Biochemist: The starting design is an antibody Fv against a cation transporter from Clostridia, possibly just one domain of it.

Target: MLKKIVISKLMKIKVAHSIPGRIRFKVSSLKDIPEEYMIYEKYLHQALKKLNGIESIDVNRVTGSILITYDIKKVYEEKILNWIEVIKEIGLRNLDLIEKYGESNTEYVVDTIEQQLDEAIKKLA

Starting design: VH: EVQLVQSGAEVKKPGSSVKVSCKASGGSFDDSIISWVRQAPGQGLEWMGGILVIIDSANYAQKFQGRVTITADESTSTAYMELSSLRSEDTAVYYCARRRFNIRGLTDSWGQGTLVTVSS VL: NFMLTQPHSVSESPGKTVTISCTRSSGGIGGFNLYWYQQRPGSAPTTVIYRYNKRPSGVPDRFSGSIDSSSNSASLTISGLKTEDEADYYCQSNGVSELDEVFGGGTKLTVL

Backbone model:
């Protein structure tokens, strides 16, 4: 079971470097994620990709780094930062759901959060 | 640049409810976090709760959980705070404050305050 | 949750420098946004510092902010004190969620 303390630490996200088309984030707690929760990395990719213009996401657990590349013709830095903040707050709103069902019923957790993300991206766009 | 204008002062009886409005102008509303903060006479600032408008997600201080409801109406760019089961110690000036949401934590503005007086 | 602790009051003479502290009880202070507000009597608060050390437009550069990770505290420093700086000052920070805010108890600044 992924504990709320670990989830809370993962939500501490800082911009380390940003140029047009590339944003690097520092999430030093990435190395603390237990292996049994690595499945959630693909759902993070899916969440980020809901924003049109995101091209690639590279997660490096060892360095605590996330690199996002994007098409500057489709999206700009501030919109990406806003989307990441929305994803964070949806995750935090659902912490009890994740803690309770994150291992025992992963599909239920993912479906619930994905519905909220789909609603939010329509308002952001 | 965003201006916040709150509804006028109210006098309420114990046991009733009050709903204070906070209308935003001069900027976008959907990218806002609206916080509600109160200040009793001679006291400090006390956070009551806030709302992230874009996802309609509110959170409340434990002290007010169950008595406070914070909502937002995107069509009128207005946030609301409703406090129920009023007591004399709820007499305070109630403020709204607005920040844009993003990782950088940008600063923004405060409303003028709304005096709520609870007396029998 | 966490607490922010400020001195109850500070005083200093015009032209001098004053520092107001804000100590966070748990969680590294540099890991969360931190704000300073000024409130004059009878008025709404106004922001004088955001994101530890940034000044909004219109705030004089004699206002500055800093953090110290060893003491887990933030400081508001006002140099060249003026009588109009006499006010209450609050620090504010958040938890992991931006919708989880805590204010310090406030510091009354007297300019003698």
């Amino acid at each position: 079971m992924l504990k709320k303390i670990v989830i809370s630490k993962l939500m501490k996200i800082k911009v380390a470097h940003s140029i047009p088309g590339r944003i690097r984030f520092k999430v030093s707690s990435l190395k603390d994620i237990p292996e049994e929760y690595m499945i959630y990395e693909k759902y993070l990719h899916q969440a980020l990709k809901k924003l049109n213009g995101i091209e690639s996401i590279d997660v490096n657990r060892v360095t605590g780094s996330i690199l996002i590349t994007y098409d500057i013709k489709k999206v700009y830095e501030e919109k990406i930062l806003n989307w990441i903040e929305v994803i964070k707050e949806i995750g935090l709103r659902n912490l009890d759901l994740i803690e309770k069902y994150g291992e025992s019923n992963t599909e239920y957790v993912v479906d619930t959060i994905e519905q909220q993300l789909d609603e939010a991206i329509k308002k952001l766009a | 640049e965003v201006q916040l204008v709150q509804s006028g002062a109210e006098v309420k009886k114990p046991g009733s409810s009050v709903k204070v409005s906070c209308k935003a102008s001069g900027g976008s509303f959907d990218d806002s976090i609206i916080s509600w903060v109160r200040q009793a006479p001679g006291q400090g600032l006390e956070w009551m709760g806030g709302i992230l408008v874009i996802i309609d997600s509110a959170n409340y201080a434990q002290k007010f959980q169950g008595r406070v409801t914070i909502t937002a109406d995107e069509s009128t760019s207005t946030a609301y705070m409703e406090l129920s089961s009023l007591r004399s110690e709820d007499t305070a000036v109630y403020y709204c404050a607005r920040r844009r949401f993003n990782i950088r934590g940008l600063t923004d503005s405060w409303g003028q305050g709304t005096l709520v007086t609870v007396s029998s | 949750n966490f607490m922010l602790t400020q001195p109850h009051s500070v005083s200093e003479s015009p032209g001098k420098t004053v520092t107001i502290s804000c100590t966070r009880s748990s969680g590294g202070i540099g890991g969360f946004n931190l704000y300073w507000y000024q409130q004059r009597p009878g008025s709404a608060p106004t922001t004088v510092i955001y994101r530890y050390n940034k000044r909004p437009s219109g705030v004089p550069d004699r206002f500055s902010g800093s953090i110290d990770s060893s003491s887990n505290s933030a400081s508001l420093t006002i140099s060249g004190l003026k009588t109009e700086d006499e006010a209450d000052y609050y620090c504010q920070s958040n938890g992991v969620s931006e919708l989880d805010e805590v204010f310090g108890g406030g510091t009354k600044l007297t300019v003698l």

How does it sit?

Structural biologist: The structures and binding effects are all computed, and would need experiments to confirm them. H: and L: mark the binder's heavy and light chains, target residues have no prefix, and numbering runs sequentially along each chain.

The Fv covers a mostly helical surface. In CDR-H2, H:L52, H:I54 and H:I55 lie against a patch including V86, E89, I90 and L124. In CDR-H3, H:F101 and H:I103 supply nonpolar contacts, while H:R100 and H:R104 form salt bridges with E78 and E77. CDR-L3 meets M11 and the helix around K88 and E89.

Biochemist: What does the first step, H:I55->H in CDR-H2, do?

Structural biologist: Predicted binding is greatly reduced. The isoleucine rests against E89 and I90, with a backbone hydrogen bond to R93. The histidine variant has no reliable pose, so I can only infer that a flat, polar ring suits this spot less than an aliphatic chain. The starting design remains the current lead.

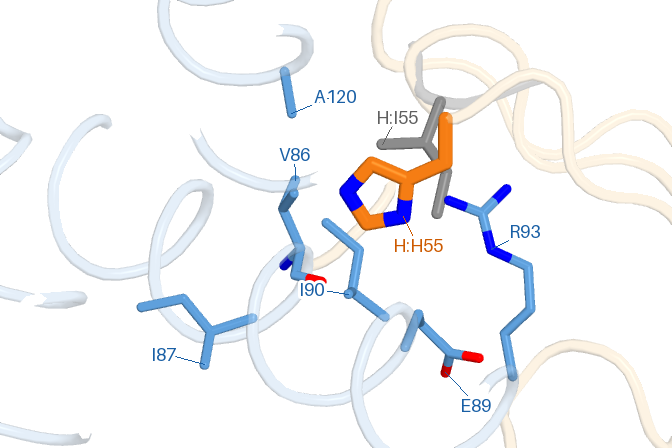
H:I55->H is overlaid on the earlier pose near E89, I90 and R93, with the old side chain gray, the new one orange and target residues blue. Each close-up shows one of several predicted models, with close polar atoms joined by dashes; the text follows the consensus of the predictions, so the two can differ.

Biochemist: And H:R100->G, in CDR-H3?

Structural biologist: That is a poorer predicted binder, and we leave it behind. Glycine cannot replace the arginine's salt bridge with E78, and it may also loosen the loop. How this variant would sit is uncertain.

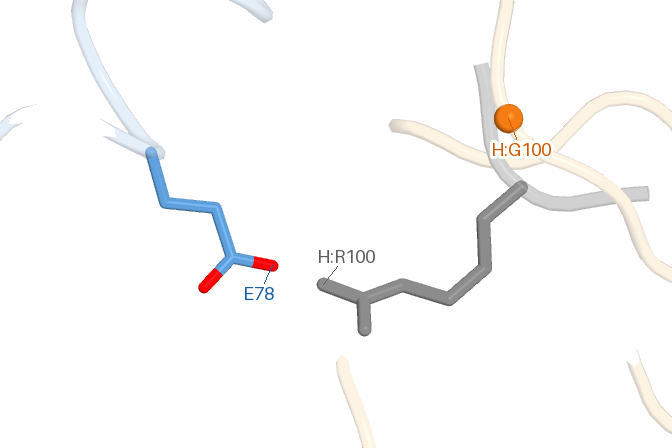
H:R100->G is shown beside target E78.

Biochemist: What about H:D31->I, in CDR-H1?

Structural biologist: Predicted binding is improved, and this becomes the current lead. The aspartate has no consistent partner, and the isoleucine only grazes N82 and L124. More happens in CDR-H3: H:N102 gains contact with L81 and a hydrogen bond to N82, and H:I103 reaches V15. The benefit may therefore be partly indirect, through a better seating of that loop.

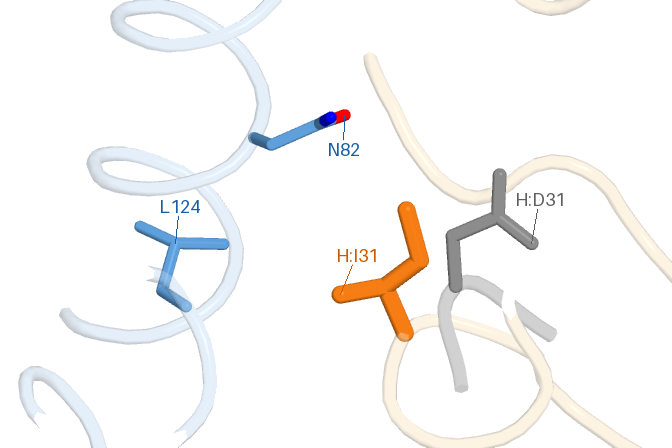
H:D31->I is shown with target N82 and L124.

Biochemist: From that lead, how does H:N102->F in CDR-H3 fare?

Structural biologist: Its predicted binding is much weaker. Asparagine fits against L81 while hydrogen bonding to N82. Phenylalanine has no polar side-chain group and needs more room. Either could explain the loss, though there is no dependable pose to check.

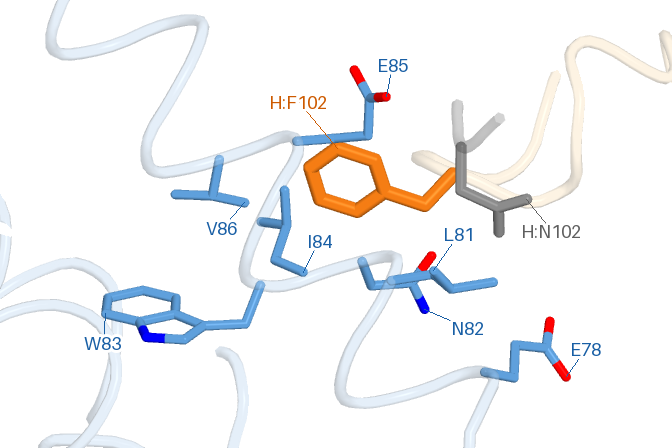
H:N102->F is laid onto the earlier pose among L81, N82 and E85.

Biochemist: And next door, H:F101->Y?

Structural biologist: It is a far poorer predicted binder. Phenylalanine lies against E85 and V86 in the current lead, whereas the tyrosine variant cannot be placed with confidence. Only a hydroxyl is added, which suggests that the site has little tolerance for extra length or polarity at the ring's tip.

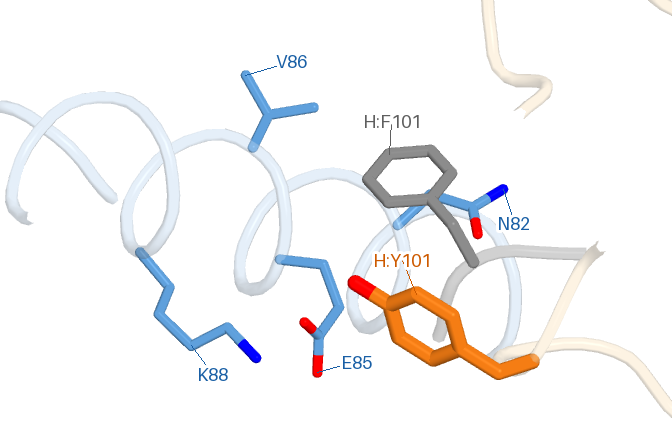
H:F101->Y is overlaid on the earlier pose near N82, E85, V86 and K88.

Biochemist: What happens with two CDR-H2 swaps together, H:I54->E/H:I55->Q?

Structural biologist: Predicted binding falls sharply. H:I54 normally nestles against V86, K123 and L124, and H:I55 against E89, I90 and R93. Even the charged residues there offer hydrocarbon stems to lean on. Burying polar replacements probably costs too much lost hydration, but the pose is unresolved and neither swap can be blamed alone.

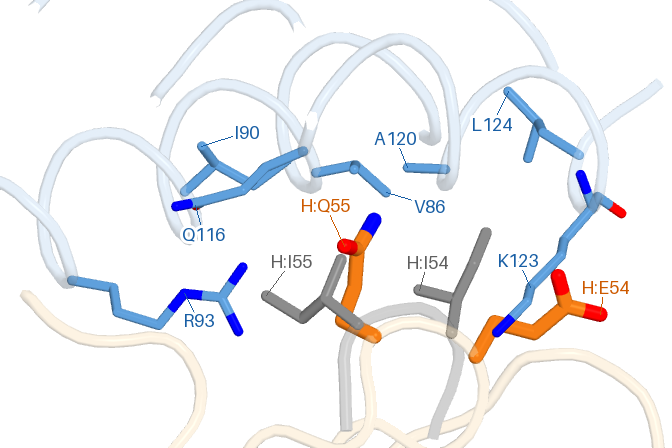
H:I54->E/H:I55->Q is laid onto the earlier pose by V86, I90, R93, K123 and L124.

Biochemist: How about H:I54->Y/H:R104->H, spanning CDR-H2 and CDR-H3?

Structural biologist: This pair greatly weakens predicted binding, and no trustworthy pose emerges. Tyrosine may be too bulky for the isoleucine's place by V86 and L124. Histidine, shorter and mostly neutral, is unlikely to reproduce the arginine's salt bridge with E77 and contact with L81. Either change could be responsible.

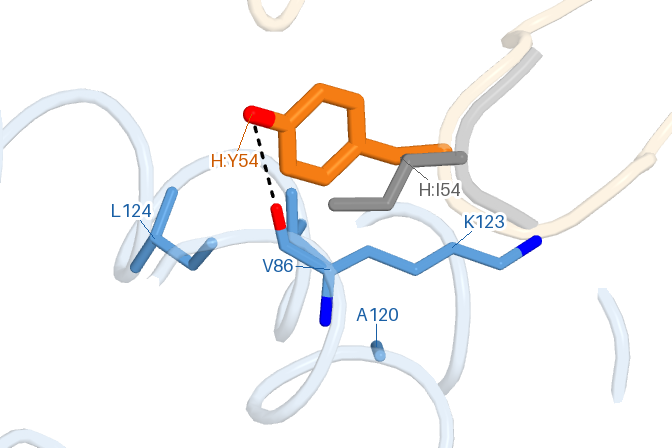
The H:I54->Y swap is shown with target V86, A120, K123 and L124.

Biochemist: What does H:R100->N give?

Structural biologist: A much poorer predicted binder, with no settled placement. Asparagine can hydrogen bond, but it lacks the charge and reach that let arginine pair with E78. Since glycine also loses here, that salt bridge seems to matter. The contacts don't explain why asparagine costs more.

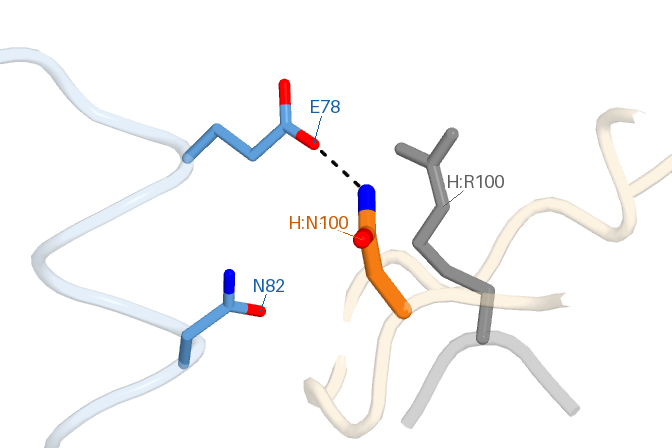
H:R100->N is shown near target E78 and N82.

Biochemist: And the charge reversal H:D30->R, in CDR-H1?

Structural biologist: Predicted binding is strongly reduced. The aspartate only brushes K123, so direct contact hardly accounts for so large an effect. An arginine might be repelled by that lysine and neighbouring K122, but without a reliable pose this is conjecture.

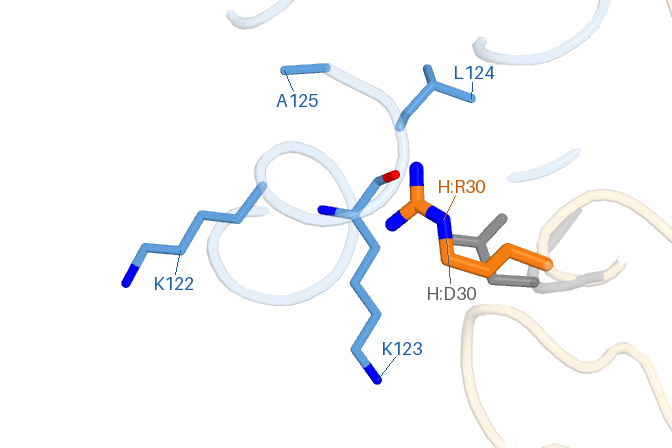
H:D30->R is overlaid on the earlier pose beside K122, K123 and L124.

Biochemist: Over in CDR-L1, what comes of L:F32->W?

Structural biologist: Far weaker predicted binding. The phenylalanine sits against M11, a common pairing of aromatic ring and methionine. Tryptophan is aromatic too, but its larger ring system may not fit the same space. The variant's position on the target is unclear.

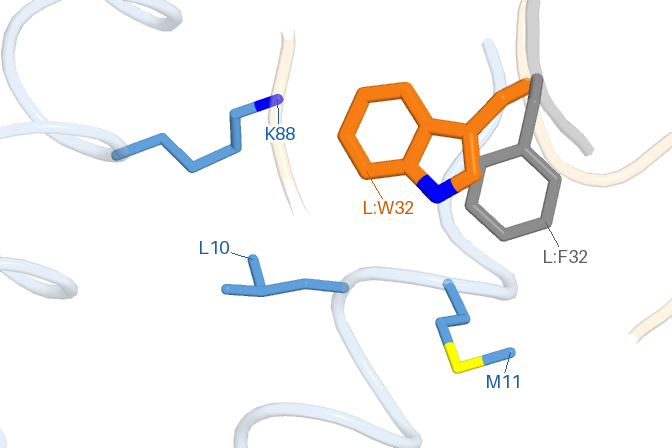
L:F32->W is laid onto the earlier pose near target L10, M11 and K88.

Biochemist: What about one swap on each chain, H:I54->E/L:S97->R?

Structural biologist: Predicted binding drops steeply, leaving no convincing pose. Glutamate puts a charge where isoleucine meets V86 and L124. In CDR-L3, the small serine hydrogen bonds to E89, and arginine might crowd that site despite its complementary charge. Each variant replacing H:I54 has lost, but always with a second swap, so its own share is unknown.

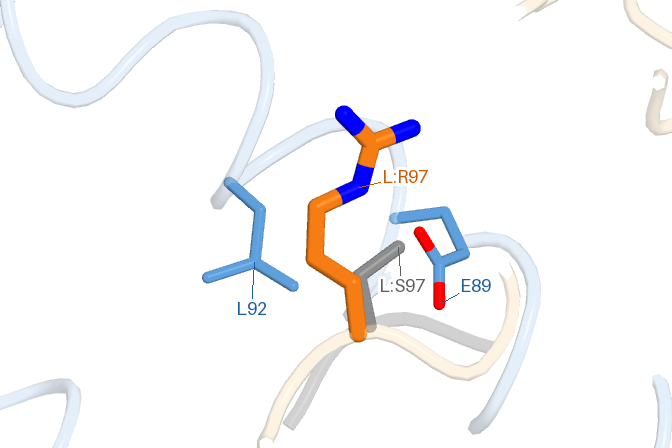
The L:S97->R swap is overlaid on the earlier pose by target E89 and L92.

Biochemist: Back in CDR-H3, how does H:F101->L do?

Structural biologist: Predicted binding is stronger, so it joins H:D31->I in the current lead. Leucine keeps the contact with E85 and gives up the one with V86, so the contacts alone don't explain the gain. With tyrosine worse and leucine better than phenylalanine, I infer that a smaller nonpolar side chain fits more comfortably against this helix.

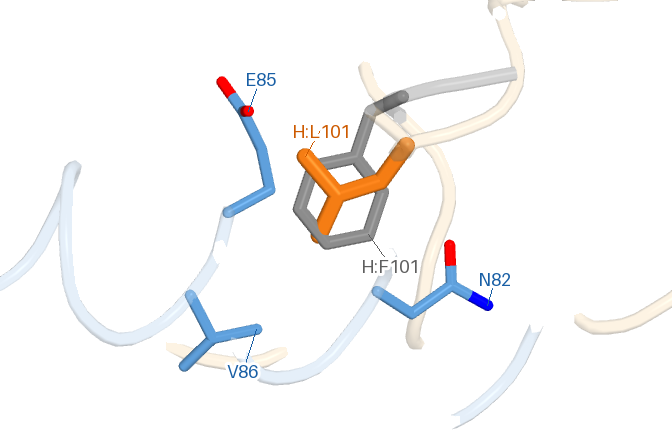
H:F101->L is shown with target N82, E85 and V86.

Biochemist: And H:L52->N/H:R100->K, in CDR-H2 and CDR-H3?

Structural biologist: That is a far poorer predicted binder, of uncertain pose. Asparagine makes polar a position where leucine leans on E89. Lysine keeps the positive charge facing E78, but is shorter than arginine and lacks its forked hydrogen-bonding group. As the two come together, we can't tell whether lysine alone would serve.

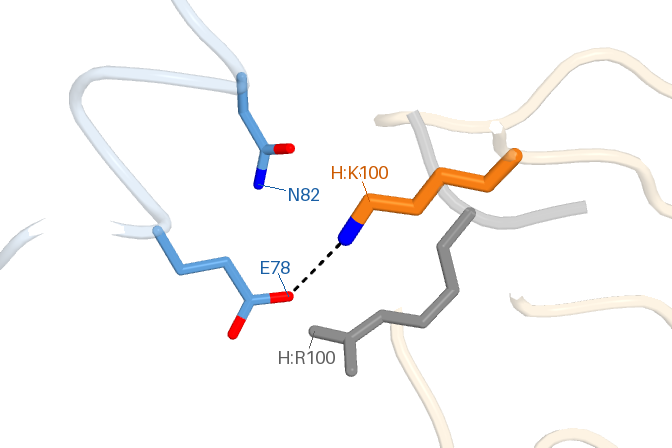
The H:R100->K swap is shown near target E78 and N82.

Biochemist: What is the effect of L:E98->S, in CDR-L3?

Structural biologist: It improves predicted binding and is carried forward. The glutamate makes a salt bridge with K88, but also sits close to the negative E85. Serine gives up the bridge, hydrogen bonds to E85 and preserves the backbone hydrogen bond to E89. Turning a repulsion into a hydrogen bond apparently outweighs the lost ion pair.

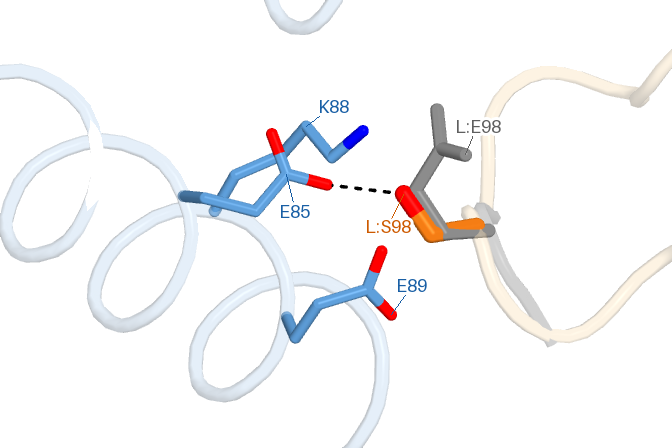
L:E98->S is shown among target E85, K88 and E89.

Biochemist: How does L:G28->D/L:G31->D in CDR-L1 turn out?

Structural biologist: It is a better predicted binder, and both swaps enter the current lead. L:G31 scarcely reaches K14, whereas L:D31 lies against it and forms salt bridges with both K12 and K14. Position L:28 has no stable contact before or after. Elsewhere, H:I103 picks up V15, a contact that comes and goes, along with F25 and L81. The new charge pairing makes L:D31 the likelier contributor, though no variant isolates it.

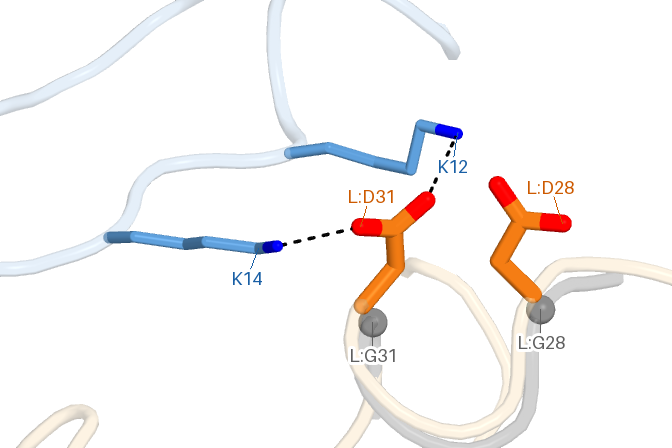
L:G28->D/L:G31->D is shown with target K12 and K14.

Biochemist: What about H:I55->V, in CDR-H2?

Structural biologist: Predicted binding is reduced, so isoleucine stays. Valine retains the contact with I90 and the backbone hydrogen bond to R93, but no longer presses against E89 and R93. Being one carbon smaller, it seems to underfill the site. Taken with histidine, this suggests that both aliphatic character and size count.

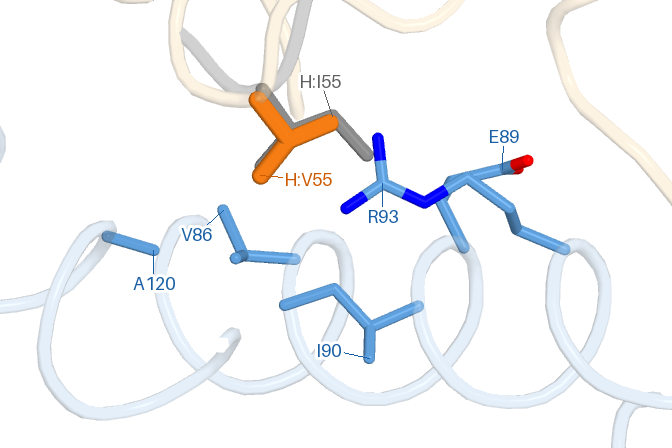
H:I55->V is shown beside target E89, I90 and R93.

Biochemist: And that swap with the original phenylalanine restored, H:I55->V/H:L101->F?

Structural biologist: Predicted binding is much weaker than the current lead's. Valine sheds the same contacts as before. Phenylalanine adds V86 to the N82 and E85 that leucine now touches, but H:I103 loses its contact with E85, perhaps because the ring shifts the loop. The loss exceeds that from valine alone, which again favors leucine at H:101.

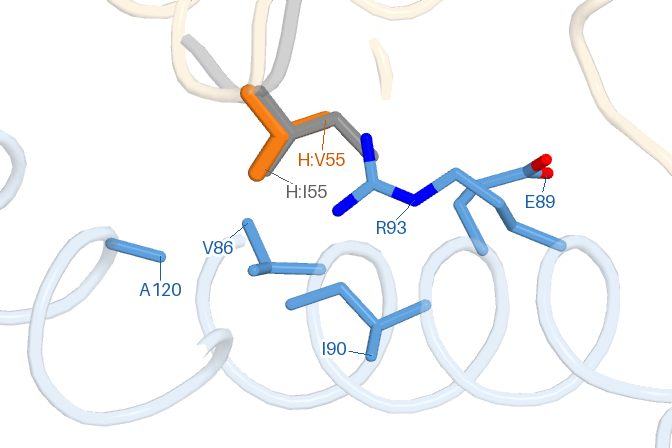
The H:I55->V swap of this pair is shown with target V86, E89, I90 and R93.

Biochemist: Which design comes out best overall?

Structural biologist: The one carrying H:D31->I/H:F101->L/L:G28->D/L:G31->D/L:E98->S. Its predicted binding is far stronger than the starting design's, and its interface is modelled with confidence.

Final design: VH: EVQLVQSGAEVKKPGSSVKVSCKASGGSFDISIISWVRQAPGQGLEWMGGILVIIDSANYAQKFQGRVTITADESTSTAYMELSSLRSEDTAVYYCARRRLNIRGLTDSWGQGTLVTVSS VL: NFMLTQPHSVSESPGKTVTISCTRSSGDIGDFNLYWYQQRPGSAPTTVIYRYNKRPSGVPDRFSGSIDSSSNSASLTISGLKTEDEADYYCQSNGVSSLDEVFGGGTKLTVL

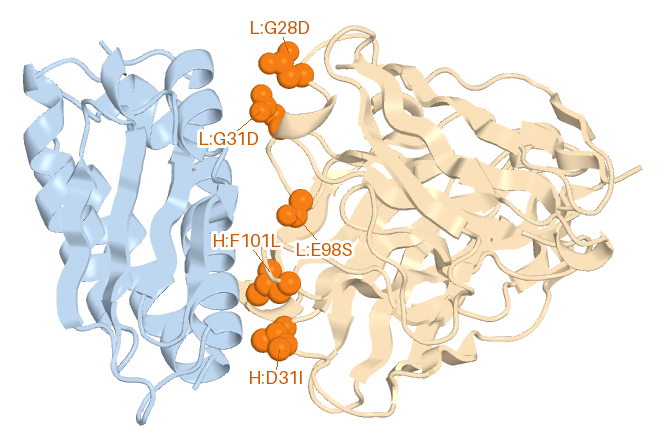
The whole final complex is shown with the target pale blue, the binder pale orange and side chains that differ from the start as orange spheres.

Biochemist: So what does this target want from a binder?

Structural biologist: The predictions favor aliphatic side chains along its helices: isoleucine at H:54 by V86 and L124, isoleucine at H:55 by I90, and leucine at H:101 by N82 and E85. H:L52, H:I103 and L:V96 extend that nonpolar contact, though their individual worth is untested. At the rim, isoleucine is preferred to aspartate at H:31.

Around this core they favor matched charges: arginines at H:100 and H:104 for E78 and E77, and aspartate at L:31 for K12 and K14. The framework's H:E74 also pairs with K123. Compact polar residues provide hydrogen bonds, with H:N102 meeting N82, L:S97 meeting E89 and L:S98 meeting E85.

They argue against larger rings at H:101 and L:32, phenylalanine at H:102, histidine or valine at H:55, losing the charge at H:100, arginine at H:30, and an acid at L:98 beside E85. Polar or bulky replacements at H:54 also look unfavorable, although that evidence comes only from paired swaps.